# Reading an antibody interface on a Bacillaceae helix-turn-helix protein

The surface covered by this binder consists of several helices and their connecting loops, where hydrophobic side chains lie among charged and polar ones. It belongs to an HTH cro/C1-type domain-containing protein from Bacillaceae, and the binder is an antibody Fv.

Target sequence: MEDIIYIEIGKLIKKTRLLRNLTQQELSESINITRASIANIERGSQKISLYTLYQVAESLDVSPKSLLPEVEVLTKSQKNLNTDLDNLKERLTLKELEWVYQIKKKTENEGGLKDENKKEDRTES

Starting design: VH: QVQLVQSGAEVKKPGSSVKVSCKASGGNLIVLEISWVRQAPGQGLEWMGRIMPKNGDTNYAQKFQGRVTITADKSTSTAYMELSSLRSEDTAVYYCARETFNQVGYNLGRVMDVWGQGTAVTVSS VL: DIQMTQSPSSLSASVGDRVTITCRASQSISNYLSWYQQKPGKAPKLLIYAASNLQSGVPSRFSGSGSGTDFTLTITSLQPEDFATYYCQQTRSEPWTFGQGTKVEIK

Predicted starting complex, target first:
């Protein structure tokens, strides 16, 4: 069984990295680990050490607490491992964030779209 | 650990411009995001806009679009806010603040957790 | 723009009192609500984020509650240093808007 804590930490790291407009490569270089390690940490397949979590938090200019899931999130996620609907909702959110990032990156290369005001504050990725 | 130090008070005539500086130190300044907030005498707080110095991306409140220009010099870790065509209504204390991210449920939300000391700008003839 | 309305605009209280300040958003902001304290001549200070989470270093006598459109800041035993102006702020949708403020004065 995968560790729910590391899956949720990985999601928070990825969301924060995208909001900071950093690539996996840029983050990995800032803390002197491989890009593959960042990718595995973000997926939750590599268990991040506490020391590395603090390095990531410093690199992303956030409190380490911002990268630690709330207990209520962990409790709900533990229950929802057996609930396909809730898993789908979470995957769509991550896909939407990645899609916005890719469009923003493509648009910056072509001098087009800017971020627009949205109901959520993560549109700056 | 991040600290923000602003330039000193200014007295300006109507129709002129003012440029306020905000120098950041400490923390990871590469991912820094700086917002500008003003407060007229005896009034509340009003968000003006923000910048990400790494790439120069800016967002402005519509009220100030066309009069405000927010820039940064990443080599000195200094953000600047320039307000043009000054009127007496622009008399205020101008603050810079670091935006960071904290958890909001399954997502991240912005907060302003570090503030500069404020710069008083007086517009009078 | 999302309008934030605080109530009351001012209040008078004594040391030891329980103080409650409310903030209402013109549309749902989920939990994207922060509370700030500002003393005269000083910059605002973050107290509460995500409606109910205490910022590090903030005394436990402060608490926040609510979600959606209605939010409350509570001080359970007012101290001399708590006489200040309090602002709510939404960060659901740009521009980040503040409430008009609630001034807490000594009685």
């Amino acid at each position: 069984m995968e560790d729910i804590i590391y899956i949720e930490i990985g999601k928070l790291i990825k969301k924060t990295r995208l909001l900071r407009n950093l690539t996996q490569q840029e983050l990995s270089e800032s803390i002197n680990i491989t890009r593959a390690s960042i990718a595995n940490i973000e997926r939750g397949s590599q268990k991040i050490s506490l020391y590395t979590l603090y390095q990531v938090a410093e690199s992303l200019d956030v409190s380490p607490k911002s990268l630690l899931p709330e207990v209520e999130v962990l409790t709900k996620s533990q229950k929802n491992l057996n609930t396909d609907l809730d898993n789908l909702k979470e995957r769509l959110t991550l896909k939407e964030l990645e899609w916005v990032y890719q469009i923003k990156k493509k648009t910056e290369n072509e001098g087009g779209l800017k971020d627009e005001n949205k109901k959520e504050d993560r549109t700056e990725s | 650990q991040v600290q923000l130090v602003q330039s000193g008070a200014e007295v300006k005539k109507p129709g002129s411009s003012v440029k306020v500086s905000c120098k950041a130190s400490g923390g990871n300044l590469i991912v820094l995001e700086i917002s500008w907030v003003r407060q007229a005498p005896g009034q509340g707080l009003e968000w003006m806009g923000r910048i990400m110095p790494k790439n120069g991306d800016t967002n402005y409140a519509q009220k100030f679009q066309g009069r405000v220009t927010i820039t940064a010099d990443k080599s000195t870790s200094t953000a600047y806010m320039e307000l043009s065509s000054l009127r007496s209504e622009d008399t205020a204390v101008y603050y810079c603040a670091r935006e960071t991210f904290n958890q909001v449920g399954y997502n991240l939300g912005r907060v302003m957790d570090v503030w500069g000391q404020g710069t008083a700008v007086t517009v009078s003839s | 723009d999302i309008q934030m309305t605080q109530s009351p605009s001012s209040l008078s209280a004594s040391v030891g009192d329980r103080v409650t300040i409310t903030c209402r958003a013109s549309q749902s902001i989920s939990n994207y609500l922060s509370w700030y304290q500002q003393k005269p001549g000083k910059a605002p200070k973050l107290l509460i984020y995500a409606a109910s989470n205490l910022q590090s270093g903030v005394p436990s006598r402060f608490s926040g509650s609510g979600s959606g459109t209605d939010f409350t800041l509570t001080i359970t035993s007012l101290q001399p240093e708590d006489f200040a102006t309090y602002y709510c702020q939404q960060t659901r949708s740009e521009p980040w808007t503040f409430g008009q403020g609630t001034k807490v004065e000594i009685k």

Residues are numbered sequentially along each chain, with no antibody numbering scheme. Binder residues are marked VH or VL, and unmarked residues belong to the target. Nothing here is measured in a laboratory: both the structures and the effects of mutations are computed.

At the start, CDR-H3 lies against the helix running from Leu12 to Arg20 and reaches the stretch from Asp61 to Leu68. VH Glu33, VH Lys54 and VH Arg98 form salt bridges with Arg20, Glu26 and Asp61, respectively, while VL Asn53 hydrogen-bonds to Glu70. Each trial mutates the best design so far, called the incumbent, and is compared with it.

## CDR-H3 and the neighbouring loops

Trial 1. Adding VH Asn107Trp to the binder should make predicted binding much weaker. The original asparagine, in CDR-H3, only grazes Lys15 and Thr93. With tryptophan, no reliable model of the complex emerges. Perhaps the large ring cannot be accommodated beside Lys15, or it disturbs the loop. The starting design stays.

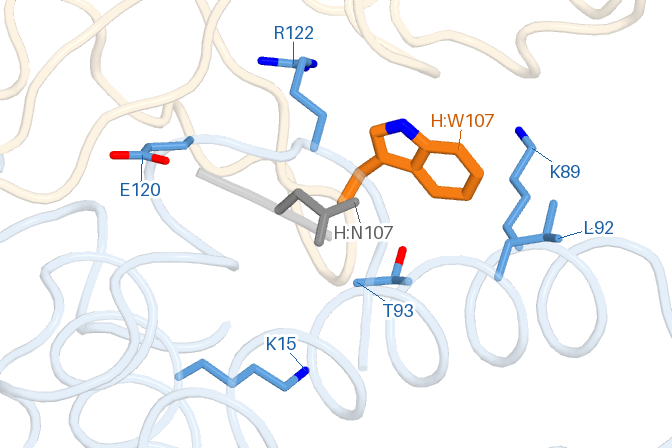
VH Asn107Trp near Lys15 and Thr93, with the old side chain in gray, the new one in orange and target residues in blue. Throughout, dashed lines are the polar contacts of just the one model drawn; the text goes by what most predictions agree on, which may be fewer bonds.

Trial 2. With VH Arg50His, the binder may well bind just as before, according to the prediction. Neither side chain holds a steady target contact at this CDR-H2 position, which probably explains the indifference. The pose shifts, VH Lys54 gaining a hydrogen bond to the Asn21 backbone while VH Met52 leaves Arg20. The mutation is set aside.

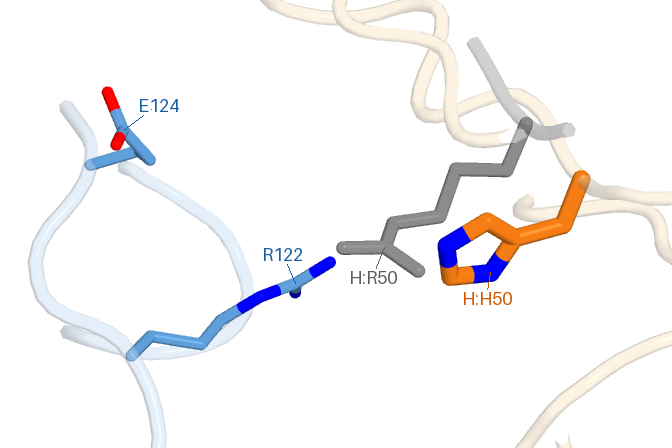
VH Arg50His, shown with Arg122 and Glu124.

Trial 3. With VH Asn102Glu installed, the design is expected to prove a superior binder. The asparagine in CDR-H3 hydrogen-bonds to Ser66, whereas the glutamate hydrogen-bonds to Ser63 and forms a salt bridge with Lys65. A longer, negatively charged side chain plausibly suits this pairing of a hydroxyl and an amine. In the adjusted pose, VH Gln103 also rests against Ser66 and VL Tyr49 against Lys65. This variant becomes the incumbent.

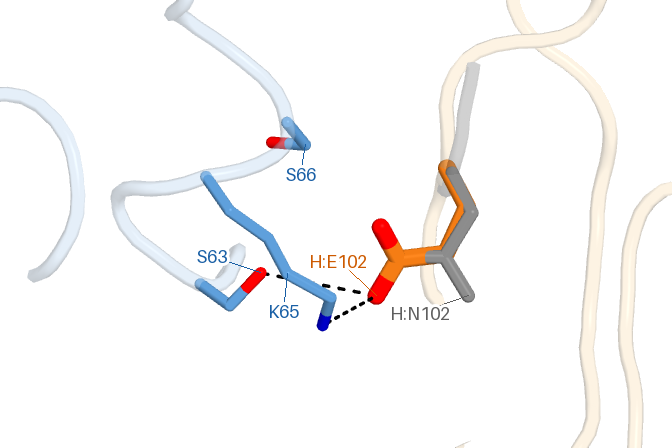
VH Asn102Glu with Ser63, Lys65 and Ser66, the old binder superposed on the new pose.

Trial 4. Following VL Ser52Leu/Gln55Met, the binder is predicted to bind about as tightly as the incumbent. The original CDR-L2 residues merely brush Lys114 and Lys65, respectively, and neither replacement finds a lasting partner. Extra hydrophobic surface seems of little use with nothing to bury it against. Elsewhere, VH Gln103 gains a hydrogen bond to the Ser66 backbone and VL Tyr49 leaves Lys65. Neither mutation is kept.

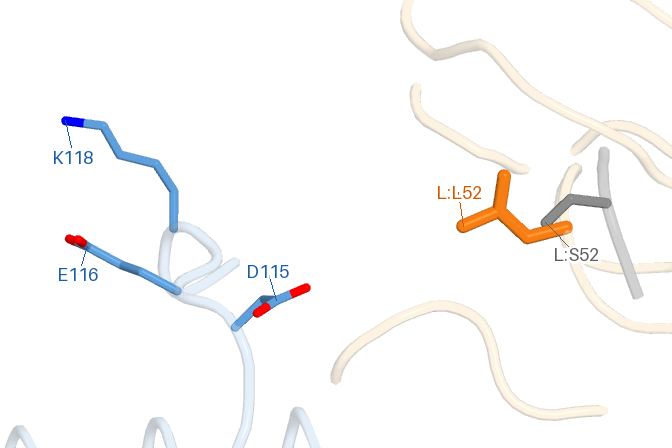
VL Ser52Leu, shown with Asp115, Glu116 and Lys118.

## The helix face around Lys15 and the rim of the site

Trial 5. VH Leu108Ile, compared with the incumbent, is predicted to preserve affinity. The leucine lies against Lys15, Thr16 and Leu19, and isoleucine covers the same patch plus Leu12, although the VL Tyr49 contact with Lys65 is lost. This helix face appears to accept either shape of aliphatic side chain. Leucine stays.

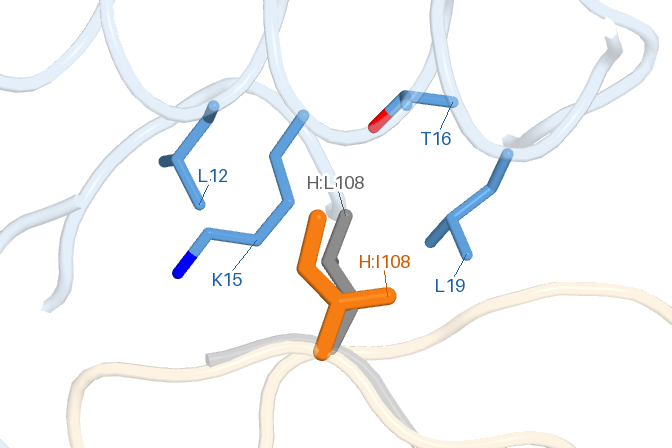
VH Leu108Ile with Leu12, Lys15, Thr16 and Leu19, the old binder superposed on the new pose.

Trial 6. The VH Tyr106Lys variant looks, in the model, like neither a better nor a worse binder. Tyrosine touches Val73 and Lys76, while lysine touches only Val73. Both make the same hydrogen bond to Lys15 through their backbone, which suggests that the main chain matters more here than the ring. The incumbent is unchanged.

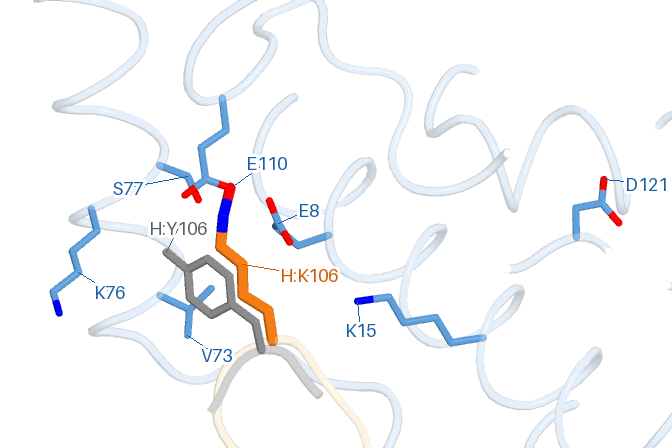
VH Tyr106Lys, shown with Lys15, Val73 and Lys76.

Trial 7. Adding VL Ser30Asn should make no real difference to predicted binding. The serine in CDR-L1 has no steady partner, and asparagine reaches Glu116 with a hydrogen bond. Such a peripheral bond may be worth little more than the bonds to water it replaces. As in trial 4, VH Gln103 gains a bond to the Ser66 backbone and VL Tyr49 leaves Lys65. The mutation is dropped.

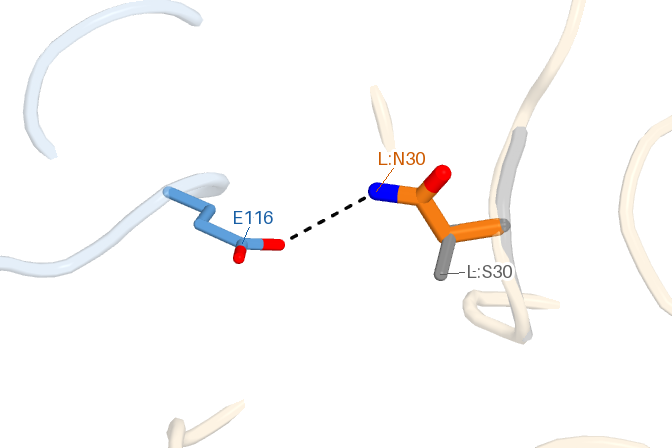
VL Ser30Asn with Glu116, the old binder superposed on the new pose.

## The CDR-H3 flanks and the Arg20 region

Trial 8. With VH Glu99Trp/Tyr106Phe, the binder may well bind less avidly, the prediction indicates. Phenylalanine retains the tyrosine's contacts, and position 99 only skims Arg20 before and after. The losses lie nearby: VH Glu33 gives up its salt bridge to Arg20, VH Met52 leaves Arg20, and VH Val31 leaves Asp61. VH Arg98 also comes close to the like-charged Arg20. Replacing an acid with a bulky ring may unsettle this network, but the trial cannot separate the two mutations. Both are discarded.

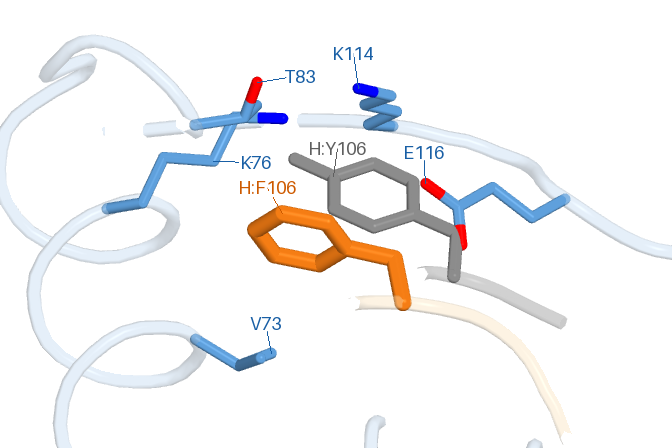
VH Tyr106Phe with Val73 and Lys76, the old binder superposed on the new pose.

Trial 9. With VH Leu108Ser installed, the design is expected to prove a far inferior binder. Leucine covers Lys15, Thr16 and Leu19, but the serine variant cannot be placed on the target with confidence. Taken with the isoleucine result, this suggests that the patch needs nonpolar cover that a small hydroxyl side chain cannot supply. The incumbent stands.

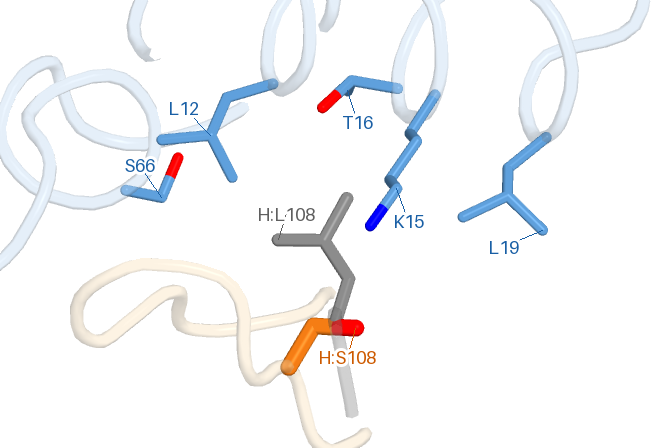
VH Leu108Ser with Leu12, Lys15, Thr16 and Leu19, the variant superposed on the earlier design's pose.

Trial 10. Following VH Val31Ser/Gly105Tyr, the binder is predicted to bind much less tightly. The valine in CDR-H1 nestles among Arg20, Leu22, Leu60 and Asp61, while the glycine in CDR-H3 makes only slight contact with Val73. The variant has no dependable pose. Lost hydrophobic packing, a crowded or stiffened loop, or both could be responsible. Neither mutation is retained.

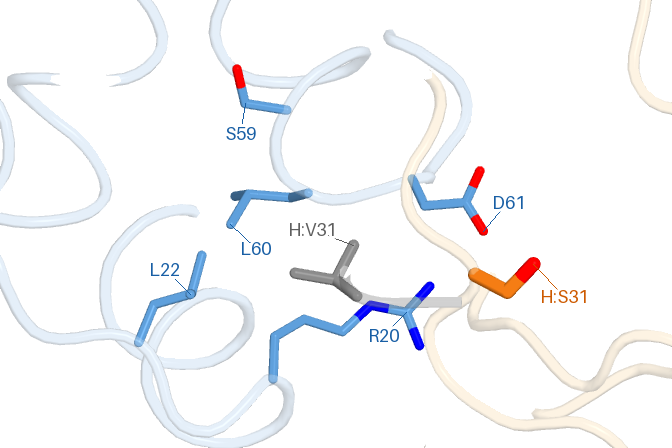
VH Val31Ser with Arg20, Leu22, Leu60 and Asp61, the variant superposed on the earlier design's pose.

Trial 11. VH Glu102Leu/Asn107Ser is predicted to reduce affinity relative to the incumbent. Leucine cannot reproduce the glutamate's bonds to Ser63 and Lys65, and only grazes Ser66. Serine loses the hydrogen bond that VH Asn107 makes to Lys15 in the incumbent. VH Gln103 also leaves Ser66, and a new contact between VL Arg92 and Glu116 evidently does not compensate. The lost polar bonds are the likely cost, in unknown proportions, and the pair is rejected.

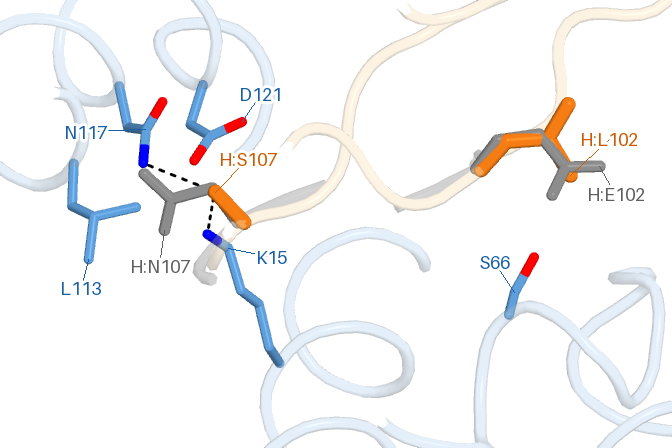
VH Glu102Leu/Asn107Ser with Lys15 and Ser66, the old binder superposed on the new pose.

Trial 12. The VH Phe101Arg variant looks like a much worse binder in the prediction. The phenylalanine ring sits against Leu19, Arg20 and Val62, and with arginine the model finds no convincing arrangement. A positive charge beside Arg20, in a partly hydrophobic site, is probably a poor substitute. Phenylalanine remains.

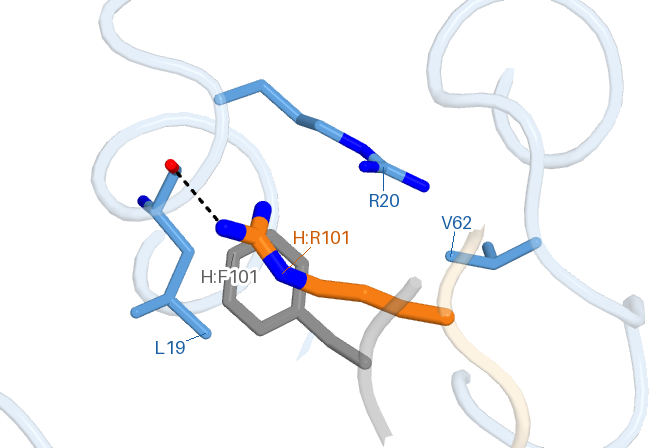
VH Phe101Arg, shown with Leu19, Arg20 and Val62.

## The CDR-H3 tip between Leu12 and Leu68

Trial 13. Adding VH Tyr106Gly/Leu108Pro should make predicted binding tighter. Glycine gives up the contacts with Val73 and Lys76 but keeps the backbone bond to Lys15. Proline, also nonpolar, still covers Lys15, Thr16 and Leu19. As the pose shifts, VH Gln103 trades a hydrogen bond to the Lys65 backbone for one to the Glu70 backbone and meets Pro69. A flexible glycine and a rigid proline may together favor a better-fitting loop, though neither can be credited alone. Both enter the new incumbent.

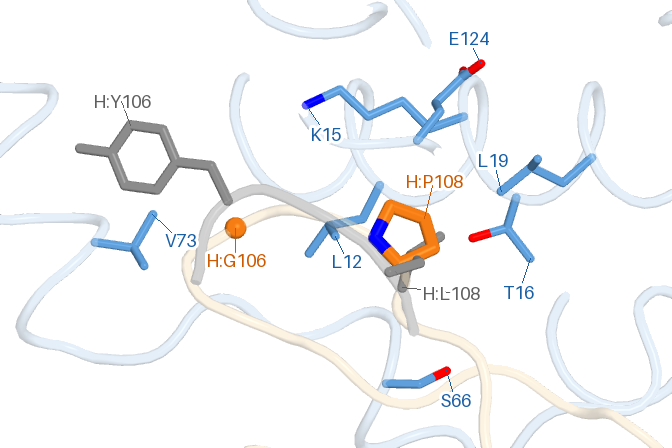
VH Tyr106Gly/Leu108Pro, shown with Lys15, Thr16, Leu19 and Val73.

Trial 14. With VH Gln103Trp, the binder may well bind far less avidly, as modelled. The glutamine fits against Leu12, Ser66 and Pro69 and hydrogen-bonds to the backbones of Leu68 and Glu70. Tryptophan yields no trustworthy complex, presumably because it is too large and cannot mimic the amide's bonding. It is not kept.

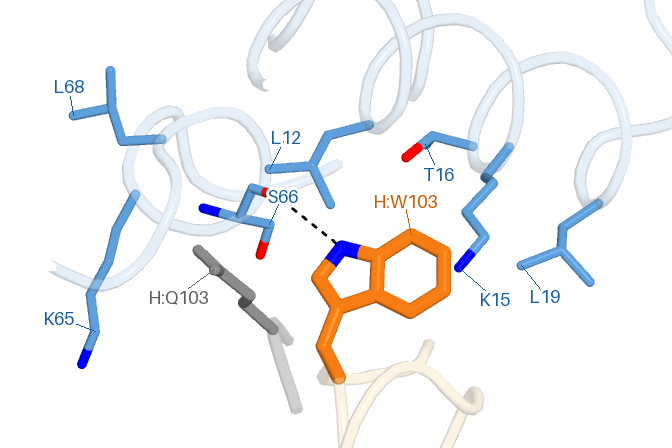
VH Gln103Trp, shown with Leu12, Ser66 and Leu68.

Trial 15. With VH Gln103Phe installed, the design is expected to prove a markedly inferior binder. The ring contacts Leu12, Lys15, Thr16, Leu19 and Ser66, but both bonds to the target backbone disappear. So do the VH Glu102 salt bridge to Lys65, the VH Asn107 bond to Lys15 and the VH Val31 backbone bond to Arg20. New hydrogen bonds from VH Thr100 to Arg20 and from VH Glu102 to Ser66 accompany these losses. Broader packing apparently cannot replace the polar anchoring, and glutamine stays.

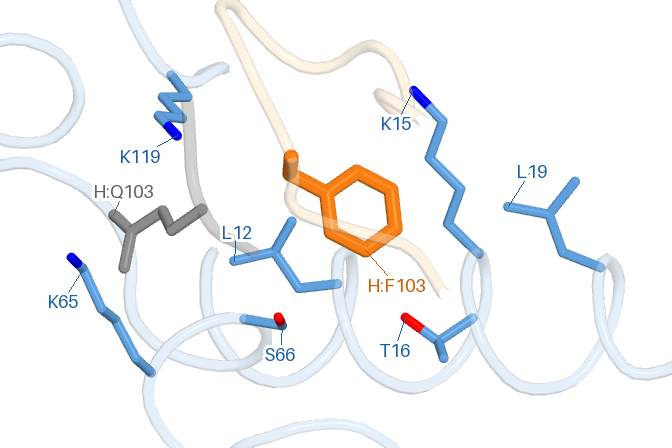
VH Gln103Phe, shown with Leu12, Lys15, Thr16, Leu19 and Ser66.

Trial 16. Following VH Gln103Asn, the binder is predicted to bind more tightly. Asparagine keeps the contacts with Leu12 and Ser66 and the bond to the Leu68 backbone, while letting go of Pro69 and Glu70. Contacts alone do not explain the gain, although a shorter amide may reach Leu68 with less strain or less loss of freedom. This variant becomes the incumbent.

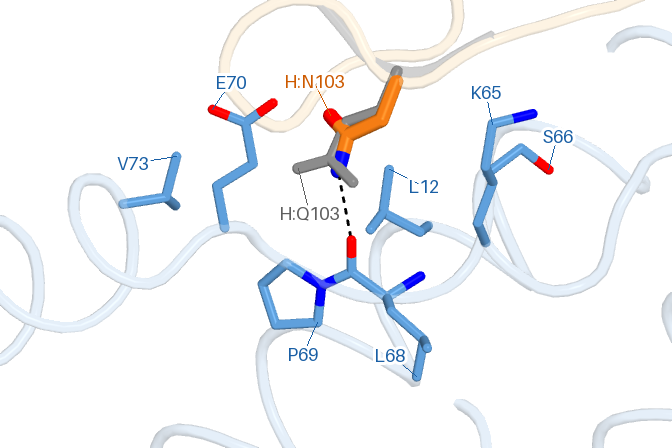
VH Gln103Asn, shown with Leu12, Ser66, Leu68, Pro69 and Glu70.

## CDR-H2 beside Asn21

Trial 17. VH Pro53Phe, compared with the incumbent, is predicted to enhance affinity. Neither residue steadily touches the target. The adjacent VH Lys54 now rests against Asn21, while VH Arg110 approaches Arg20, a seemingly unfavorable pairing. The effect is probably indirect, perhaps through the shape of CDR-H2, and the contacts leave it largely unexplained. The mutation is kept.

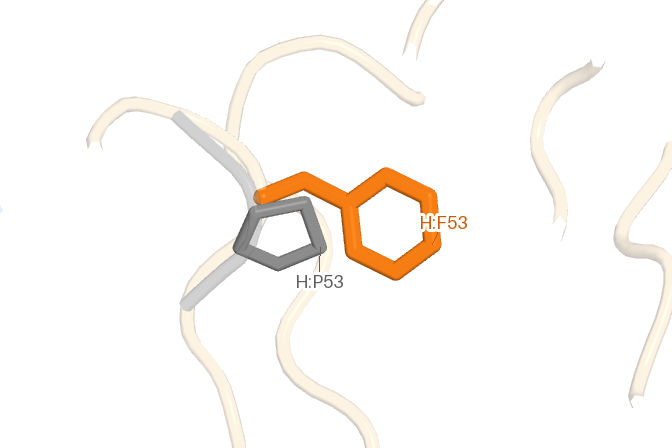
VH Pro53Phe, with no target residue near enough to be drawn.

## What the target asks of a binder

The best design overall carries VH Pro53Phe/Asn102Glu/Gln103Asn/Tyr106Gly/Leu108Pro with an unchanged VL. Its interface is modelled with confidence, and it is predicted to bind far better than the starting design.

Final design: VH: QVQLVQSGAEVKKPGSSVKVSCKASGGNLIVLEISWVRQAPGQGLEWMGRIMFKNGDTNYAQKFQGRVTITADKSTSTAYMELSSLRSEDTAVYYCARETFENVGGNPGRVMDVWGQGTAVTVSS VL: DIQMTQSPSSLSASVGDRVTITCRASQSISNYLSWYQQKPGKAPKLLIYAASNLQSGVPSRFSGSGSGTDFTLTITSLQPEDFATYYCQQTRSEPWTFGQGTKVEIK

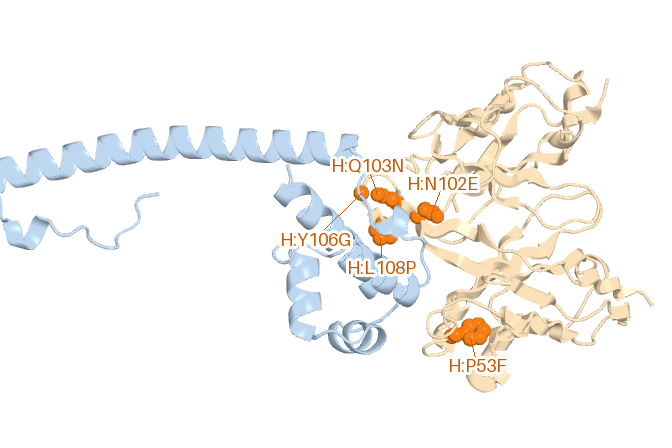
The whole final complex, with the target in pale blue, the binder in pale orange and side chains that differ from the start as orange spheres.

The predictions favor an interface carried mainly by CDR-H3, with nonpolar cover for the helix face from Lys15 to Arg20. Phenylalanine suits VH 101, and leucine or isoleucine suits VH 108, as does proline when paired with glycine at VH 106. Beside this patch they favor well-matched polar groups: glutamate at VH 102 for Ser63 and Lys65, a compact amide at VH 103 for the Leu68 backbone, and asparagine at VH 107 for Lys15. Phenylalanine at VH 53 is favored without any steady contact of its own.

VH Val31 and the salt bridges to Arg20, Glu26 and Asp61 persist in the best design and look worth preserving, though none is tested in isolation. The VL substitutions tried offer no predicted gain. The clearest things to avoid, by these predictions, are aromatic rings at VH 103, tryptophan at VH 107, arginine at VH 101 and serine at VH 108.